The target is a DUF2087 domain-containing protein from Fusibacter ferrireducens.

Target sequence: MQQGIERFLDEEGKLKLWPAKKAVQEQIYAHLAQKFTPGRDYTEHEVNAILASWHTFGDLFLLRRGLIESGWLLRERNGSRYWRNPERNEEQA

Starting minibinder sequence: SRDERKIRKFRDAVRDLVIEEQNDLKKMPKQVERYFFRRVERTAEGNERLKRRLLKALLEVLKEELEEIKDPEVRRVIREFIRAVKRRLQ

Predicted starting complex, target first:
Amino acid sequence: MQQGIERFLDEEGKLKLWPAKKAVQEQIYAHLAQKFTPGRDYTEHEVNAILASWHTFGDLFLLRRGLIESGWLLRERNGSRYWRNPERNEEQA
Amino acid sequence: SRDERKIRKFRDAVRDLVIEEQNDLKKMPKQVERYFFRRVERTAEGNERLKRRLLKALLEVLKEELEEIKDPEVRRVIREFIRAVKRRLQ
Repeated sequence: MQQGIERFLDEEGKLKLWPAKKAVQEQIYAHLAQKFTPGRDYTEHEVNAILASWHTFGDLFLLRRGLIESGWLLRERNGSRYWRNPERNEEQA
Repeated sequence: SRDERKIRKFRDAVRDLVIEEQNDLKKMPKQVERYFFRRVERTAEGNERLKRRLLKALLEVLKEELEEIKDPEVRRVIREFIRAVKRRLQ
């Protein structure tokens, strides 16, 4: 459970499969959150570009919503600015 | 009841998504549709009666929001999404 995401990643560390179990999904979100720099602001386009770089199956909406709903990323209500949640910066993946 | 609470929370969540994500509805409609259907499945947890009720709730929310949306392209995508939900109810 704690380290069970390797089978969902390819050799380059990109997410290649989406897991069914919620606990594994949370580990995936924590993993993806690591691709974002704490303290930096991102546009939605930049978030999408980073997510596109780190998964292979073309479901940006799934991943971006998951990062928002899990609380790993925060955003302005209108989507103009995204940033790492400071309260989760010290939580490990 | 527990199911009624799940349906109410589901309705609120999907309404917020339709309002908040109109840009993605236009750009990636199938991804957004899959997300909604995944949410139905996750919320239903294998209960087929609850699944039908959640699909009906989704249909109702989509129809309600269509009344408020003015952007013609978003309206077209919502109408297509409504058809997809109806197909799953048949």

Every structure and binding outcome here was computed, and none was measured in an experiment.

## Variant 1: Positions 21, 24, 38 and 39

We began with E21→Y, D24→L, R38→W and R39→K in the binder. On its first helix, E21 formed salt bridges with target R64, R65 and R75, while D24 paired with target R64 and lay near the like-charged E44. Both rested against target F61. On the second helix, R38 paired with target D59 and touched L62, and R39 paired with target E69.

Predicted affinity fell sharply, and no reliable binding arrangement emerged. Removing charges that complemented the target was a likely cause, though no single substitution could be blamed.

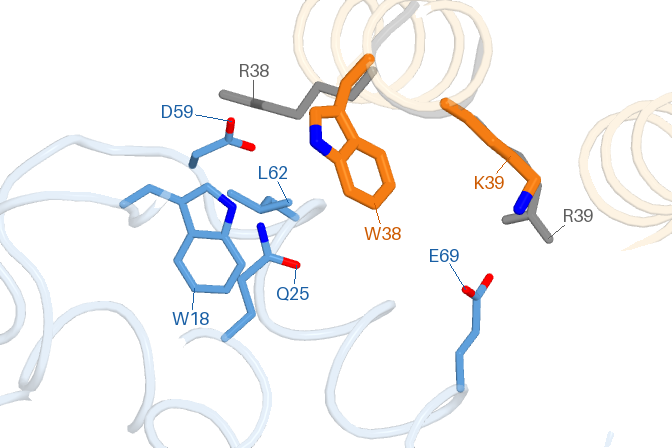
R38→W and R39→K, overlaid on the earlier pose near target D59, L62 and E69, with old side chains gray, new ones orange and target residues blue. Dashes in these pictures mark polar contacts in a single prediction; the text follows the consensus of the predictions, so the two can differ.

## Variant 2: Positions 34 and 35

Next came R34→E and Y35→R. Binder R34 formed a salt bridge with target D59. Y35 lay against target F61, L62 and R65 and hydrogen-bonded to E69.

The result was a steep fall in predicted affinity, with the binder's placement left uncertain. Each substitution plausibly brought like charges together: glutamate beside target D59, and arginine beside target R65.

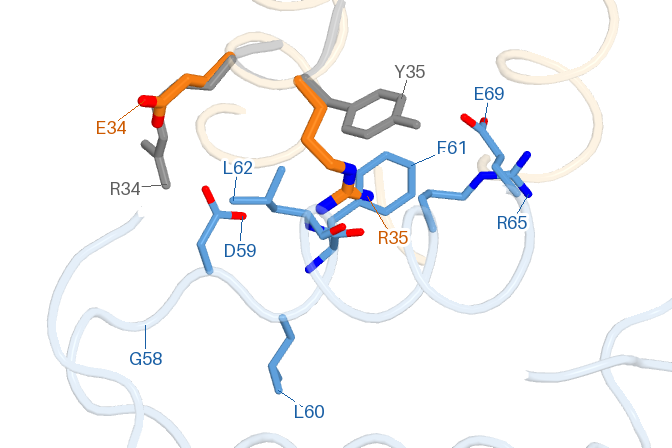
Y35→R and R34→E, overlaid on the earlier pose near target D59, F61, L62 and R65.

## Variant 3: Positions 20 and 31

This variant combined E20→N with Q31→M. Binder E20 paired with target R65 and R75. Q31 touched target D59 and hydrogen-bonded to the backbone of G58, L60 and F61.

Predicted affinity fell a long way. N20 touched target R77 and bonded to the backbone of N78, while binder D16 took over the salt bridges. M31 rested on target D59 and F61 without the backbone hydrogen bonds. Methionine has no amide to make them, which may explain part of the loss.

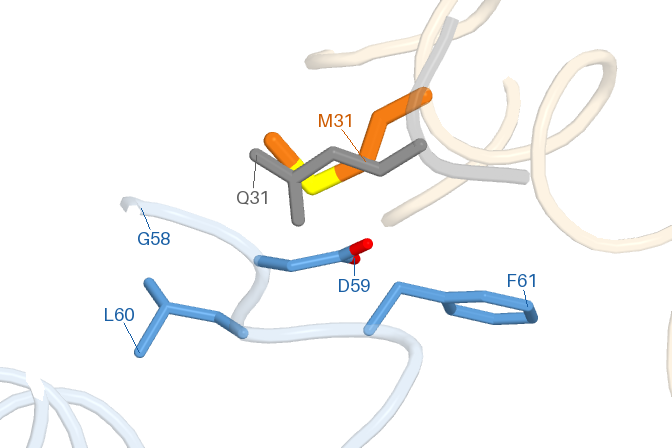
Q31→M beside target G58, D59, L60 and F61.

## Variant 4: Positions 34 and 35 again

Here the substitutions were R34→Y and Y35→N. They replaced the binder's partner for target D59 and the ring lying on target F61, L62 and R65.

There was a large fall in predicted affinity, and the complex could not be modelled with confidence. Tyrosine lacks arginine's charge, and asparagine is small and polar for a largely hydrophobic patch. Either could have mattered.

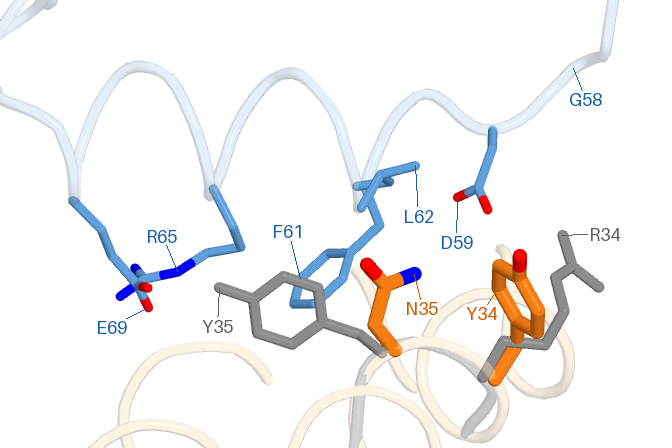
Y35→N and R34→Y, overlaid on the earlier pose near target D59, F61, L62 and R65.

## Variant 5: Positions 17 and 67

We turn to L17→V and E67→R. Binder L17 leaned on target R65, whereas E67, on the third helix, had no lasting contact with the target.

Predicted affinity fell. V17 touched target F61 instead, and R67 still made no consistent contact. Binder D16 gained a salt bridge to target R65, but E20 lost its link to target R75, and E21 left target F61 and approached the like-charged E44. The shorter valine may have let the first helix settle less favorably.

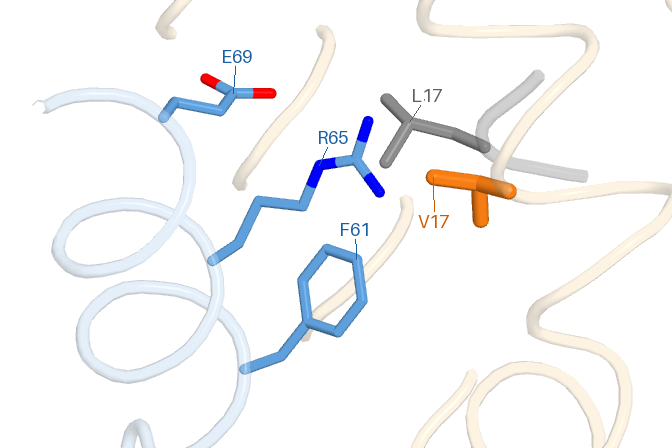
L17→V with target F61, R65 and E69.

## Variant 6: Positions 23, 32, 35 and 42

This one carried N23→Q, V32→K, Y35→F and R42→Q. Binder N23 and R42 only grazed target E44 and K22, respectively. V32 sat against target F61, and Y35 covered target F61, L62 and R65 while bonding to E69.

Down went predicted affinity, by a wide margin, leaving no trustworthy pose. V32→K was the leading suspect, since burying a charge against a phenyl ring is usually costly, but it was not tested alone.

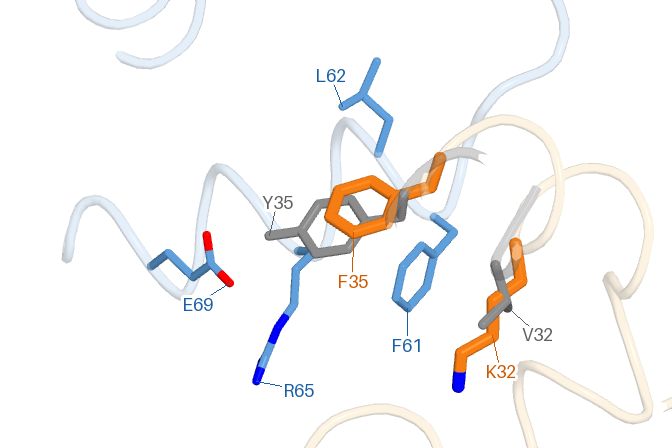
Y35→F and V32→K near target F61, L62, R65 and E69.

## Variant 7: Positions 24 and 35

The next pair was D24→L and Y35→M. Binder D24 paired with target R64, close to E44, and both D24 and Y35 touched target F61.

Predicted affinity fell heavily, and the binder found no well-defined position. Although both replacements were hydrophobic, they gave up a salt bridge and a flat, rigid ring. Hydrophobicity alone was apparently not enough around target F61.

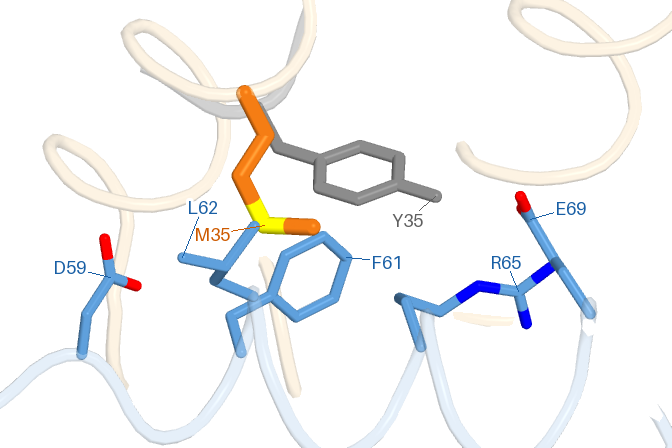
Y35→M, overlaid on the earlier pose near target F61, L62, R65 and E69.

## Variant 8: Positions 32 and 34

V32→L came together with R34→Y. The binder's valine touched target F61, and its arginine paired with target D59.

This brought a large fall in predicted affinity, without a dependable model of the complex. Leucine may have crowded target F61, or the missing charge beside D59 may have been responsible. The starting design remained the best design so far.

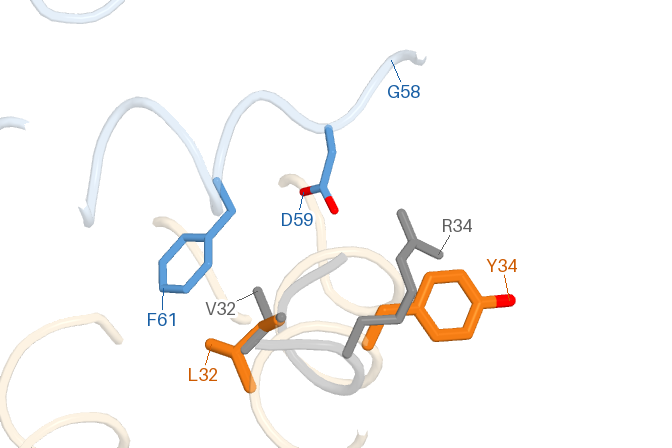
V32→L and R34→Y near target G58, D59 and F61.

## Variant 9: Position 35

Now consider Y35→F alone. It removed just the hydroxyl through which the binder's tyrosine bonded to target E69.

Predicted affinity rose, and this became the best design so far. F35 kept the packing against target F61, L62 and R65. The ring therefore seemed to be what mattered, and the hydrogen bond may not have repaid the cost of taking the hydroxyl out of water. The result also suggested that variant 6 had suffered from its other substitutions.

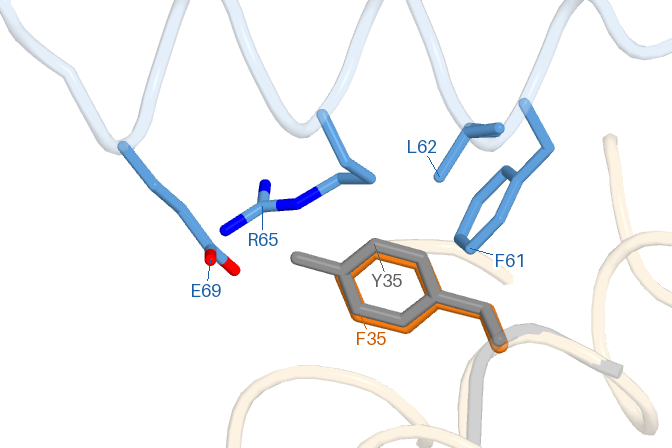
Y35→F against target F61, L62, R65 and E69.

## Variant 10: Positions 21 and 47

With F35 in place, the substitutions were E21→D and N47→D. Binder E21 touched target F61 and paired with R65 and R75. N47, in a loop, had no regular partner on the target.

A fall in predicted affinity followed. D21 kept the salt bridges but lost the contact with target F61 and lay near the like-charged E44, while D47 stayed out of contact. Binder L17 also shifted from target R65 to F61. Glutamate's extra carbon probably helped it pack and place its charge at once.

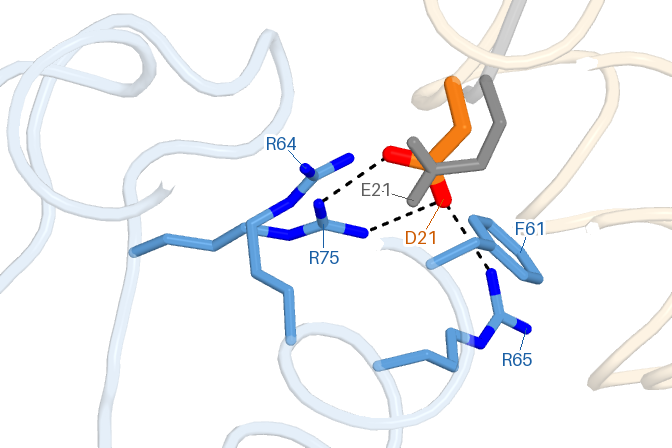
E21→D among target F61, R64, R65 and R75.

## Variant 11: Positions 20, 32, 34 and 35

This variant made E20→D, V32→M, R34→K and F35→Y. In the best design so far, binder E20 paired with target R75 and R77, and R34 with target D59. V32 touched target F61, and F35 covered target F61, L62 and R65.

Predicted affinity fell markedly. D20 kept target R77 but lost R75, M32 and K34 retained their predecessors' partners, and Y35 regained the bond to target E69. Restoring tyrosine undid an earlier gain and probably contributed, but such similar contacts did not explain the size of the fall.

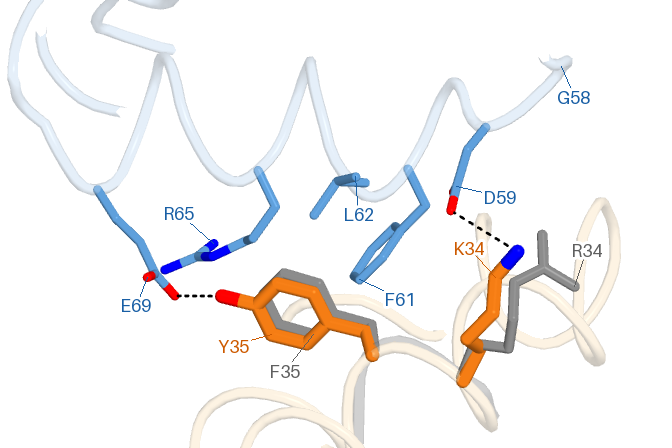
F35→Y and R34→K near target D59, F61, L62, R65 and E69.

## Variant 12: Positions 19, 37, 42 and 68

Next were I19→R, F37→L, R42→Q and E68→K. Of these binder residues, only R42 consistently reached the target, now hydrogen-bonding to Q25.

Predicted affinity rose, so all four were carried forward. Q42 kept the bond to target Q25, and the others remained off the interface. Removing a positive charge near target K22 might have helped, as might changes within the binder's fold, but the contacts offered no clear explanation.

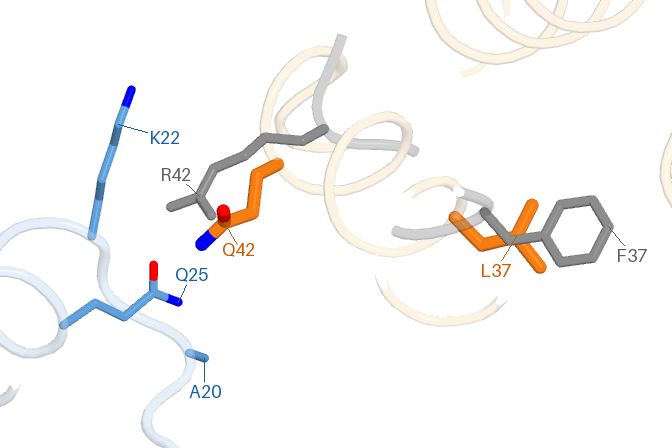
R42→Q and F37→L, with target A20, K22 and Q25.

## Variant 13: Positions 31 and 39

Here we had Q31→Y and R39→E. Binder Q31 bonded to the target backbone at G58, L60 and F61, and R39 paired with target E69.

The fall in predicted affinity was large. Y31 still touched target D59 but bonded only to G58, and E39 no longer engaged the target. As with methionine earlier, tyrosine seemed unable to stand in for the amide, though the charge reversal near target E69 could also have been costly.

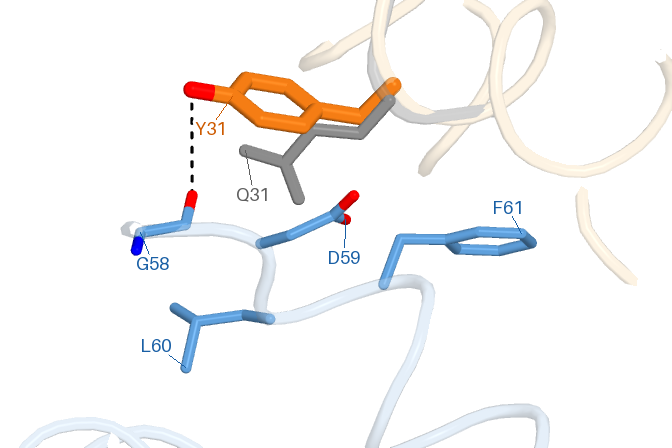
Q31→Y beside target G58, D59, L60 and F61.

## Variant 14: Positions 36 and 80

F36→L and E80→R lay on the binder's second and fourth helices. Neither original residue touched the target consistently.

Predicted affinity rose, making this the best design so far. The new residues made no lasting target contact either, although binder E21 now also packed against target R65. A small adjustment of the binder's helices was one possible reason, but neither substitution could be credited individually.

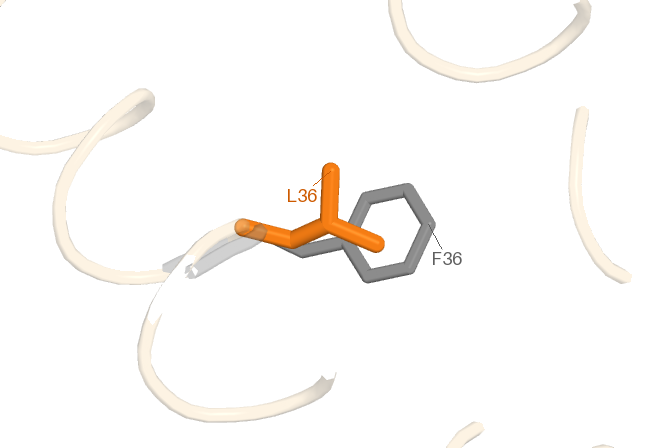
F36→L, with no target residue close enough to be drawn.

## Variant 15: Position 45

E45→K reversed a charge in a binder loop, where the glutamate had no stable contact with the target.

Predicted affinity was essentially unchanged, and the substitution was not kept. K45 found no steady partner either, so the charge there probably mattered little.

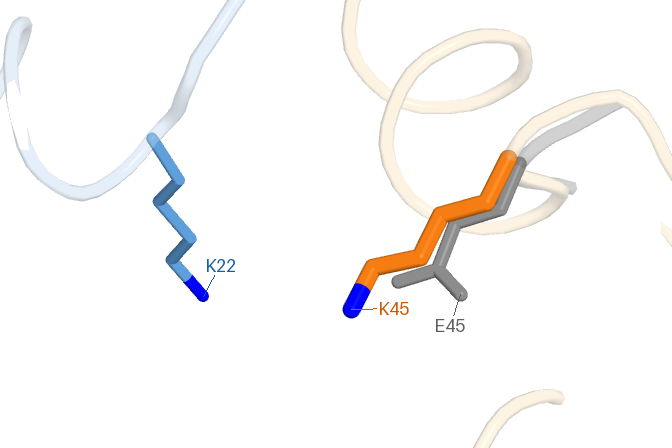
E45→K, shown with target K22.

## Variant 16: Positions 35 and 42

This variant paired F35→I with Q42→W. Binder F35 lay against target F61, L62, R65 and E69. Q42 hydrogen-bonded to target Q25 and the backbone of A20.

Predicted affinity fell substantially, and the binder shifted on the target. I35 touched target D59 and F61, while W42 packed against target W18 and F57 without the former hydrogen bonds. Binder E21 gained target R64 as a partner but lost R75. Losing the flat ring, adding a bulky tryptophan, or both may have displaced the helices.

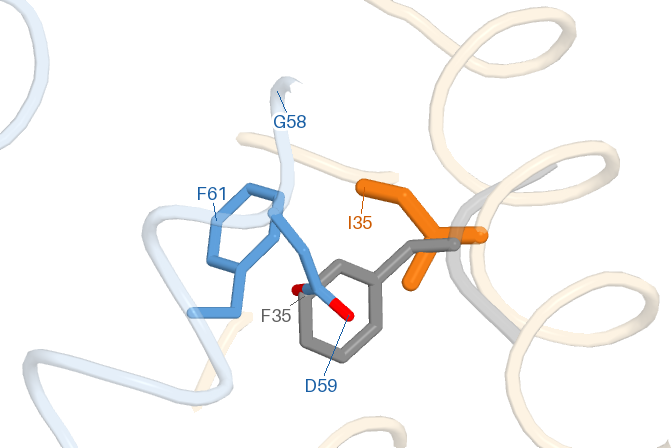
F35→I near target G58, D59 and F61, with the earlier binder overlaid on the new pose.

## What the predictions favor

The best design overall was variant 14, which carried I19→R, Y35→F, F36→L, F37→L, R42→Q, E68→K and E80→R. Its predicted affinity was far above that of the start, and its interface was modelled with confidence.

Final minibinder sequence: SRDERKIRKFRDAVRDLVREEQNDLKKMPKQVERFLLRRVEQTAEGNERLKRRLLKALLEVLKEELEKIKDPEVRRVIRRFIRAVKRRLQ

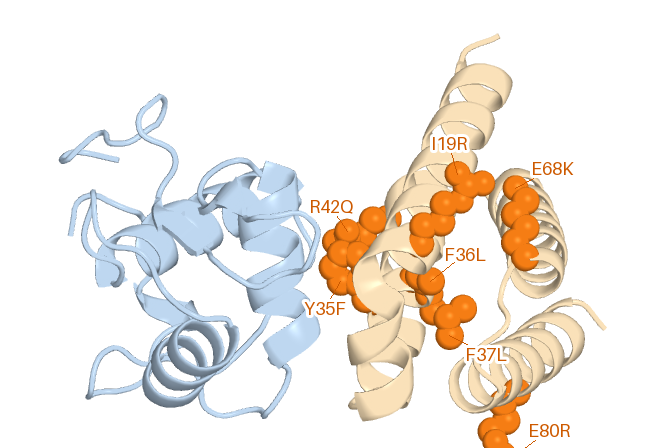
The final complex, with the target pale blue, the binder pale orange and the side chains that differ from the start as orange spheres.

The predictions favored a binder that surrounded target F61 with L17, M28, V32 and F35. Phenylalanine at 35 was the only gain traced to a single substitution, and valine at 32 outperformed every alternative, though each was tried alongside other changes.

Around that center, the favored binder matched the target's charges. Acidic E20, E21 and D24 on its first helix faced target R64, R65 and R75, with glutamate apparently preferred at 20 and 21. On its second helix, R34 and R38 paired with target D59, and R39 with target E69. Glutamine at 31 bonded to the target backbone from G58 to F61, and glutamine at 42 reached target A20 and Q25.

Since most substitutions came in groups, the cautions remain inferences. The predictions argued against removing or reversing those charges, replacing the amide at 31, putting a longer or charged side chain at 32, and giving up the aromatic ring at 35.